Mutating a nanobody against an ESAT-6-like protein

The target is the ESAT-6-like protein from Carbonactinospora thermoautotrophica, or possibly one domain of it: MSGPAIIDVDFALMQQGVDAIKNTGKVMYEQLSQIKKDVQRLRGVWEGEASDAFDQRWQDVEKYAESAILNLARLGEILGNAKEIFNTAEQQNLQMLG

The starting nanobody, numbered sequentially along its chain: QVQLVESGGGLVQAGGSLTLSCVASGRRDSRDLMGWFRQAPGKEREFVAAIQTIVDVTNYADSVKGRFTISRDDAKNTVYLQMNSLKPEETAVYYCAAGGLLTVSPTPGKYAYWGQGTQVTVSS

Here is the predicted structure of the unmutated complex.
């Protein structure tokens, strides 16, 4: 069987996934920024051992949240790059059939 | 492991426009955040603008909002600073900076990599 090697990929659907992931990362970034402001206000009025324990836990939460946001956004970048690789291969295959 | 090369500086009359470019190379995850700073003689390095290239969020110093625009071209690994309505007090060496962090920061110490700078001179 010597038929053409065509990759049948729904690029519009892939792009929708890329956009959804990237947009979610941006929304998470904006919400984390707001939470940081709220925490800063809380720390301004709260003292004592419970406040110190809260600060330690908050530092951990902040670090993990930032890592999650970066990883999610990077996943969107990876998916977008994969989409472009498939699109390039599709154009090369079409040129061979041409 | 990141190298930054600025260009586009020069002499311009007050009210004029200038576009700075910063070509970046090296580890992508060490330049998630890219920014522009400036330093006039005898003054401390001052934040101008930054872009978080992973989540596409920008931030500007109050003094340049509405006049300066930071943007990027990922295909060329380049970040731009379009400067409009330039004032004589904006005469300075402009530096490109980069770091691997999420939060856009006006603090120079948060950026691990720096370019050599490009001179902008705004004449009256």
């Amino acid at each position: 069987m010597s038929g053409p090697a065509i990759i049948d990929v729904d690029f519009a659907l892939m792009q929708q996934g890329v956009d959804a992931i990237k947009n979610t990362g941006k929304v998470m970034y904006e919400q984390l920024s707001q939470i940081k402001k709220d925490v800063q206000r809380l720390r301004g009025v709260w003292e004592g051992e419970a406040s110190d324990a809260f600060d330690q836990r908050w530092q951990d939460v902040e670090k993990y949240a930032e890592s999650a946001i970066l990883n999610l956004a990077r996943l969107g970048e990876i998916l977008g790059n994969a989409k472009e690789i498939f699109n390039t291969a599709e154009q090369q295959n079409l040129q061979m059939l041409g | 492991q990141v190298q930054l090369v600025e260009s586009g500086g020069g002499l311009v009359q007050a009210g004029g426009s200038l576009t700075l470019s910063c070509v970046a190379s090296g580890r992508r995850d060490s330049r998630d955040l890219m920014g522009w700073f400036r330093q006039a003689p005898g003054k401390e390095r001052e934040f101008v603008a930054a872009i978080q290239t992973i989540v596409d969020v920008t931030n500007y110093a109050d003094s340049v909002k509405g006049r300066f625009t930071i943007s990027r071209d990922d295909a060329k690994n380049t970040v731009y600073l379009q400067m409009n309505s330039l004032k004589p007090e904006e005469t300075a060496v402009y530096y490109c900076a980069a770091g691997g962090l999420l939060t856009v920061s006006p603090t120079p110490g948060k950026y691990a990599y720096w370019g050599q700078g490009t001179q902008v001179t705004v004449s009256s």

Every structure and binding outcome here is a prediction, with no affinity measurement behind it.

We begin with two mutations in the nanobody, D32G in CDR1 and L102F in CDR3, and predicted binding is weaker. One strips away an acidic side chain, and the other puts an aromatic ring in place of leucine. Neither this design nor the start can be placed reliably on the target, so contacts cannot tell us why. The start remains the parent sequence, the one we mutate and compare against.

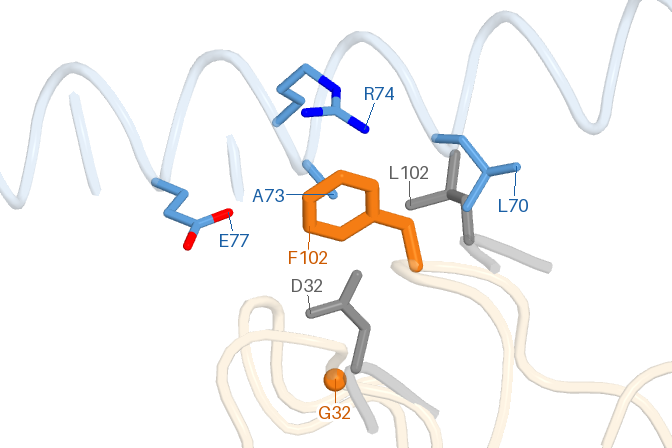
D32G and L102F with target L70, A73, R74 and E77, the old binder overlaid on the new pose, with old side chains gray, new ones orange and target residues blue. Only one of the repeated predictions is pictured each time, with dashes for its possible hydrogen bonds; the text counts only contacts that most of the models share.

Now take D29L, in CDR1, which ranks lower than the parent sequence. Leucine offers a nonpolar surface where there was a negative charge, but the binding position stays unresolved.

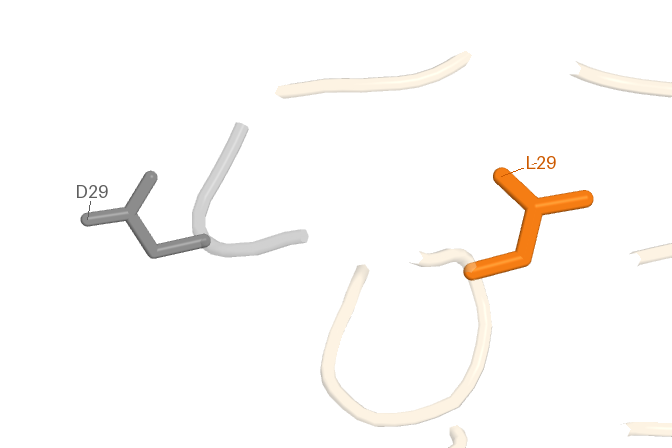
D29L, with the old binder overlaid on the new pose and no target residue near enough to draw.

Moving to CDR2, we combine I54P with D56Y, and the design is inferior by the score. Proline restricts the backbone, while tyrosine replaces a small acid with a large ring. Without a dependable complex, we cannot say which matters.

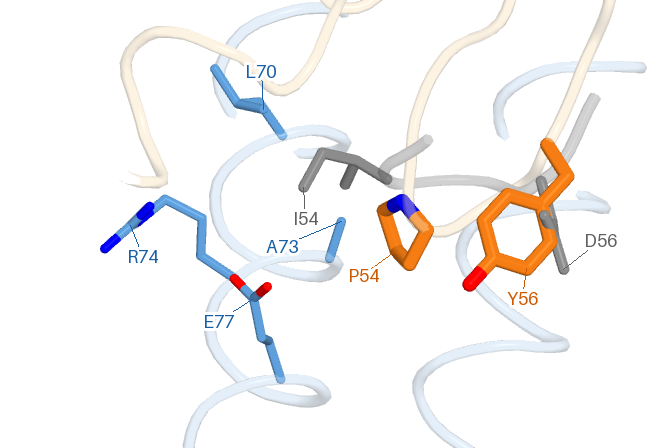
I54P and D56Y with target L70, A73, R74 and E77.

With D29Y and L102A, predicted binding is weaker. CDR1 gains bulk, CDR3 loses most of a hydrophobic side chain, and how the nanobody meets the target is still unclear.

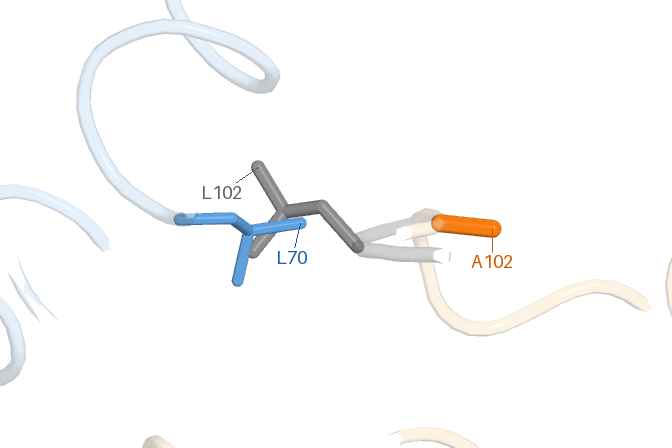
L102A and target L70, with the old binder overlaid on the new pose.

The next design pairs R28T with I54L, and it ranks lower. It removes a positive charge from CDR1 and reshapes a hydrophobic side chain in CDR2. We have no trustworthy contacts, and the result belongs to the pair.

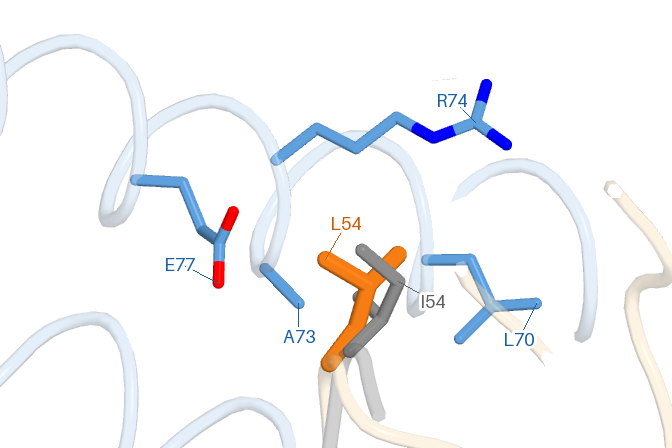
I54L with target L70, A73, R74 and E77.

What about V55W on its own? It is inferior by the score. Putting the largest aromatic side chain into CDR2 does not settle the nanobody onto the target.

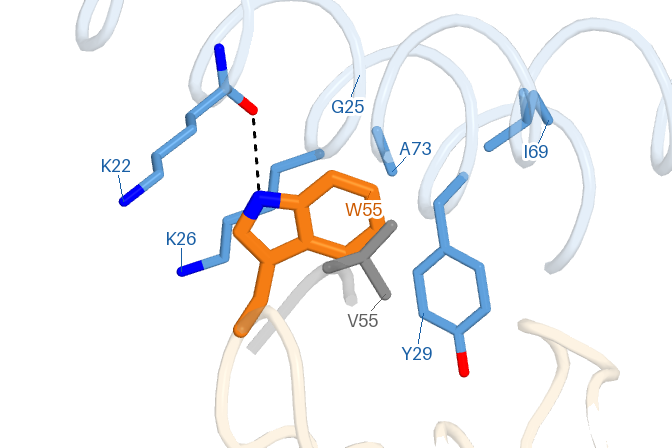
V55W with target K22, G25, K26, Y29, I69 and A73.

D32Y together with T103R gives weaker predicted binding. A ring in CDR1 and a long, basic side chain in CDR3 both offer new ways to interact, but the placement is too uncertain to assign them partners.

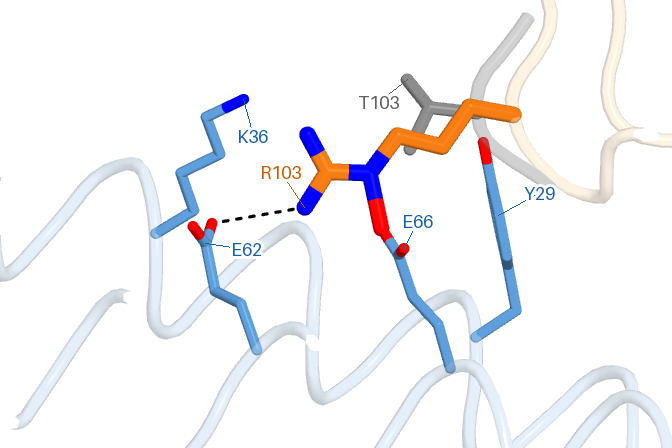
T103R with target Y29, K36, E62 and E66.

Next come I54P and L102I, and this design ranks lower. Proline returns to CDR2, and the branch in the CDR3 side chain moves closer to the backbone. Again there is no reliable interface to interpret, so the parent sequence is still the start.

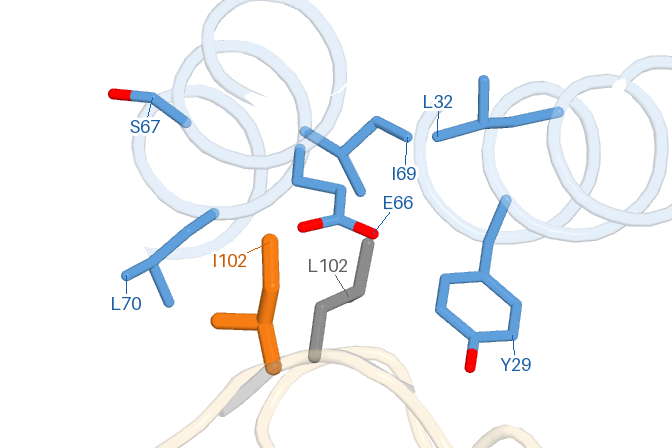
L102I with target Y29, L32, E66, S67, I69 and L70.

Now we combine D32Y with V55I, and predicted binding is stronger. Where the old residues had no dependable contacts, we can now read an interface. The nanobody's Y32 lies against target L70 and R74 and hydrogen-bonds to R74, while its I55 rests on target G25 and Y29.

Tyrosine suits such a spot, with a ring for nonpolar surfaces and a polar hydroxyl. Isoleucine, one carbon larger than valine, plausibly reaches further into the space beside a glycine. We cannot divide the credit, though D32Y was not enough when paired with T103R. Both mutations enter the parent sequence.

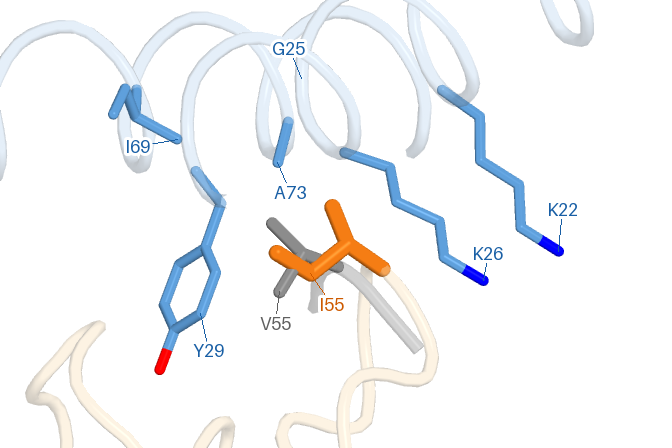
V55I with target K22, G25, K26, Y29, I69 and A73.

From this new parent sequence, I55W is inferior by the score. Isoleucine sat against target G25 and Y29, and with tryptophan the placement becomes uncertain again. Tryptophan has now fared worse than both valine and isoleucine here, which suggests it is too bulky for this patch of helix.

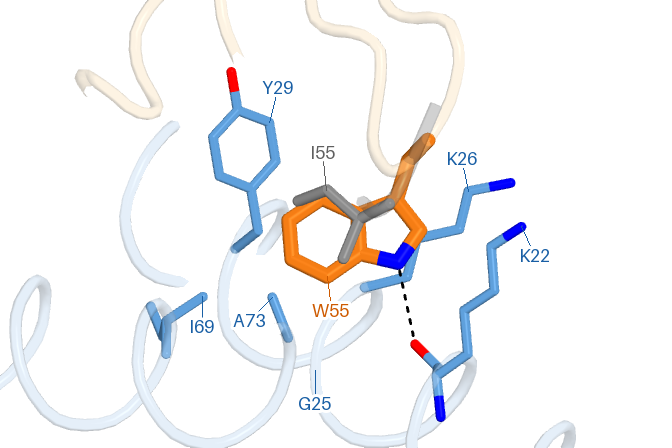
I55W with target K22, G25, K26, Y29, I69 and A73.

Back in CDR1, R28N with D29M makes predicted binding far weaker. In the parent sequence, the nanobody's R28 leans on target E77 and forms a salt bridge with it, while D29 only grazes target R74. The new design has no well-defined binding position. Asparagine cannot supply the positive charge, so losing that bridge is a reasonable explanation, though D29M may contribute.

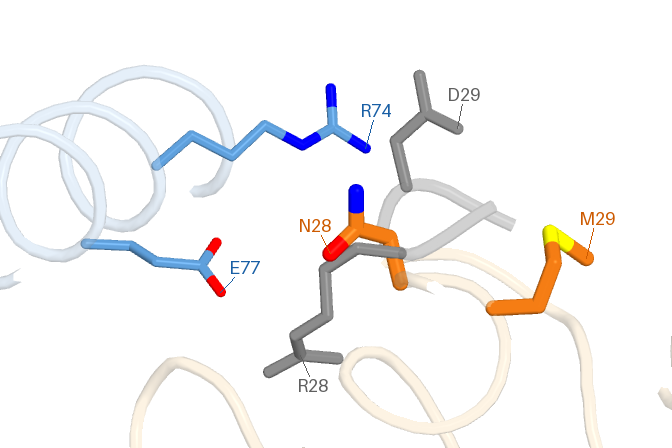
R28N and D29M with target R74 and E77.

R28H paired with T103F ranks far lower. Before, the nanobody's R28 bridged to target E77, and its T103 hydrogen-bonded to target K36 and E66. Afterward, no arrangement is reliable. Histidine is shorter than arginine and mostly neutral, and phenylalanine has no polar group for those charged neighbors. Either change could be costly.

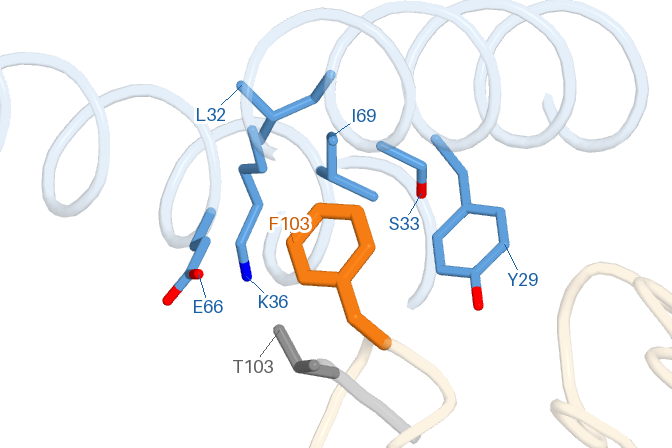
T103F with target Y29, L32, S33, K36, E66 and I69.

Then we try D29L with Y32M, which is far inferior by the score. The nanobody's D29 had just a glancing contact with target R74, but Y32 covered target L70 and R74 and made a hydrogen bond. The modelled complex now loses its definition. Methionine has neither ring nor hydroxyl, so Y32M is a natural suspect, but D29L also ranked lower on its own earlier. The parent sequence stays as it is.

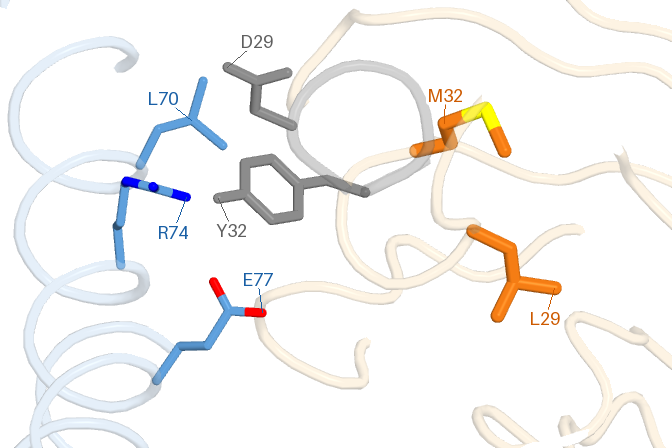
D29L and Y32M with target L70, R74 and E77.

In CDR3, L101G with T103R ranks higher. Position 101 has no consistent contact with the target as either leucine or glycine. At 103, threonine's hydrogen bonds to target K36 and E66 give way to an arginine that lies along both and forms a salt bridge with E66, though it also brings a positive charge near that of K36. Over in CDR2, the nanobody's I54 gains contacts with target R74 and E77.

The salt bridge may outweigh the repulsion, or glycine may let the loop settle differently. Recall that T103R was part of a lower-ranking design earlier, so its surroundings seem to matter. We carry both mutations forward.

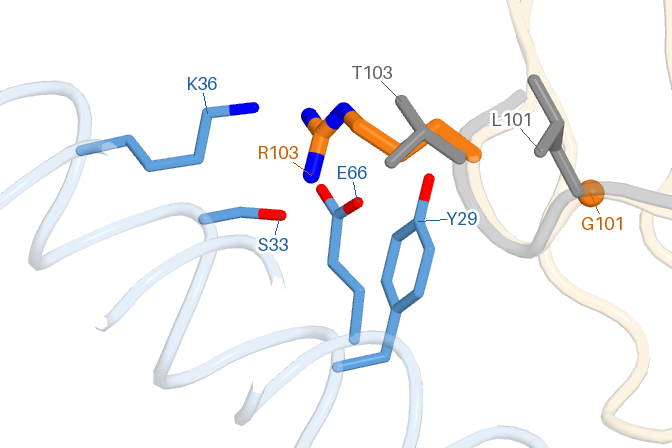
L101G and T103R with target Y29, S33, K36 and E66.

Here is I54L alone, and predicted binding is far stronger. Leucine touches the same target residues that isoleucine did, A73, R74 and E77, so the local contacts do not explain the size of the gain. What is new is that the nanobody's D56 meets target K22 and forms a salt bridge with it.

Perhaps leucine, branching further from the backbone, lets CDR2 sit more comfortably against the helices. This mutation ranked lower alongside R28T, but that design had a different parent sequence and lacked the arginine that pairs with target E77. I54L joins the parent sequence.

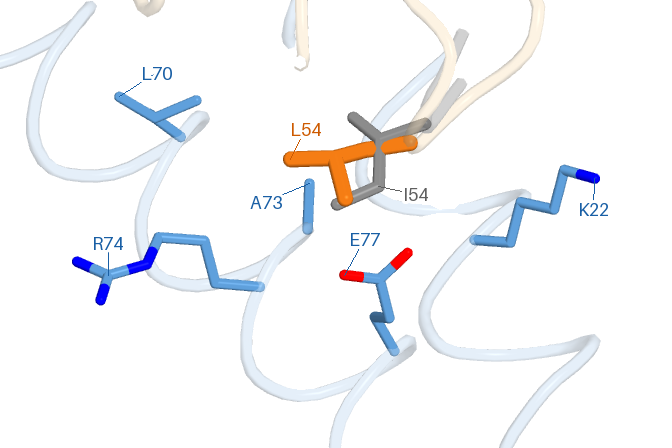
I54L with target K22, L70, A73, R74 and E77.

Combining I55T with R103I gives a design that ranks far lower. The nanobody's I55, by now nestled against target G25, K26, Y29 and A73, becomes a smaller, polar threonine that just brushes K26 and A73. Its R103, which now bridges to both target E62 and E66, becomes an isoleucine that touches target Y29 and E66 but cannot pair with a charge.

The repulsion from target K36 disappears, but so does the contact between the nanobody's D56 and target K22, salt bridge included. Lost nonpolar contact and lost charge pairs probably both count, and we keep neither mutation.

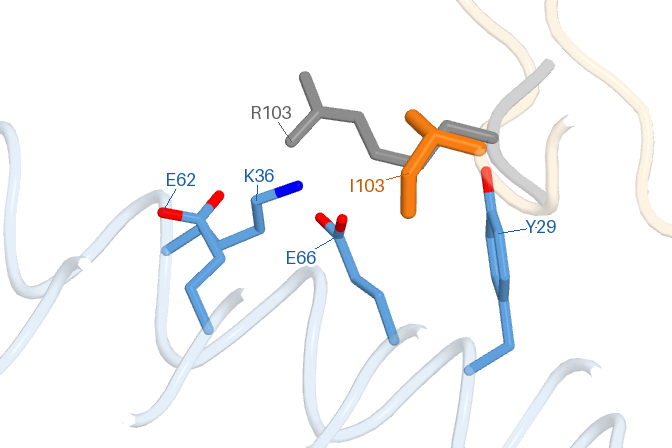
R103I with target Y29, K36, E62 and E66.

The best design overall therefore carries D32Y, I54L, V55I, L101G and T103R. It ranks far higher than the start, and its predicted interface is moderately confident.

Its sequence is: QVQLVESGGGLVQAGGSLTLSCVASGRRDSRYLMGWFRQAPGKEREFVAAIQTLIDVTNYADSVKGRFTISRDDAKNTVYLQMNSLKPEETAVYYCAAGGGLRVSPTPGKYAYWGQGTQVTVSS

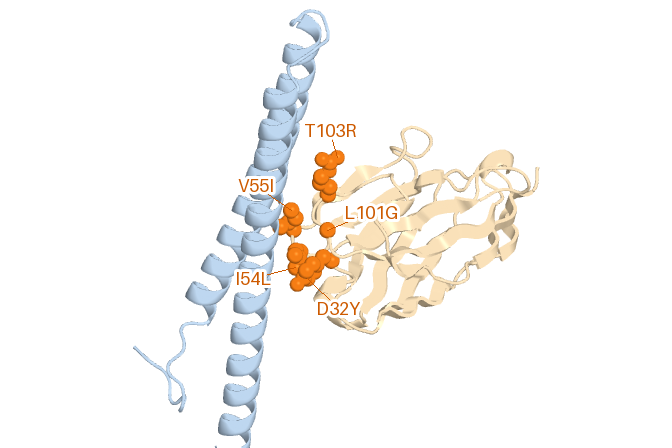
The whole final complex, with the target pale blue, the nanobody pale orange and side chains that differ from the start as orange spheres.

So what does this target want? The predictions favor nonpolar side chains of the right shape against its helices. In the nanobody, that means leucine at 54 against target A73, R74 and E77, and isoleucine at 55 against target G25, K26, Y29 and A73. Tyrosine at 32 adds a ring against target L70 and a hydrogen bond to R74. The nanobody's original V57 rests on target K26 and Y29, its L102 on target Y29, E66, I69 and L70, and the backbone of its V104 hydrogen-bonds to target Y29.

Around those contacts, the predictions favor complementary charges: the nanobody's R28 with target E77, its D56 with target K22, and its R103 with target E62 and E66. Some possible repulsion remains, with R103 near target K36, and framework R72 and D74 near target K22 and E77 respectively. No design tests those framework positions.

The predictions argue most directly against tryptophan at 55. They also discourage threonine there, proline at 54, replacing R28, Y32 or L102, and purely hydrophobic side chains at 103, although each of those lessons comes from mutations made in pairs.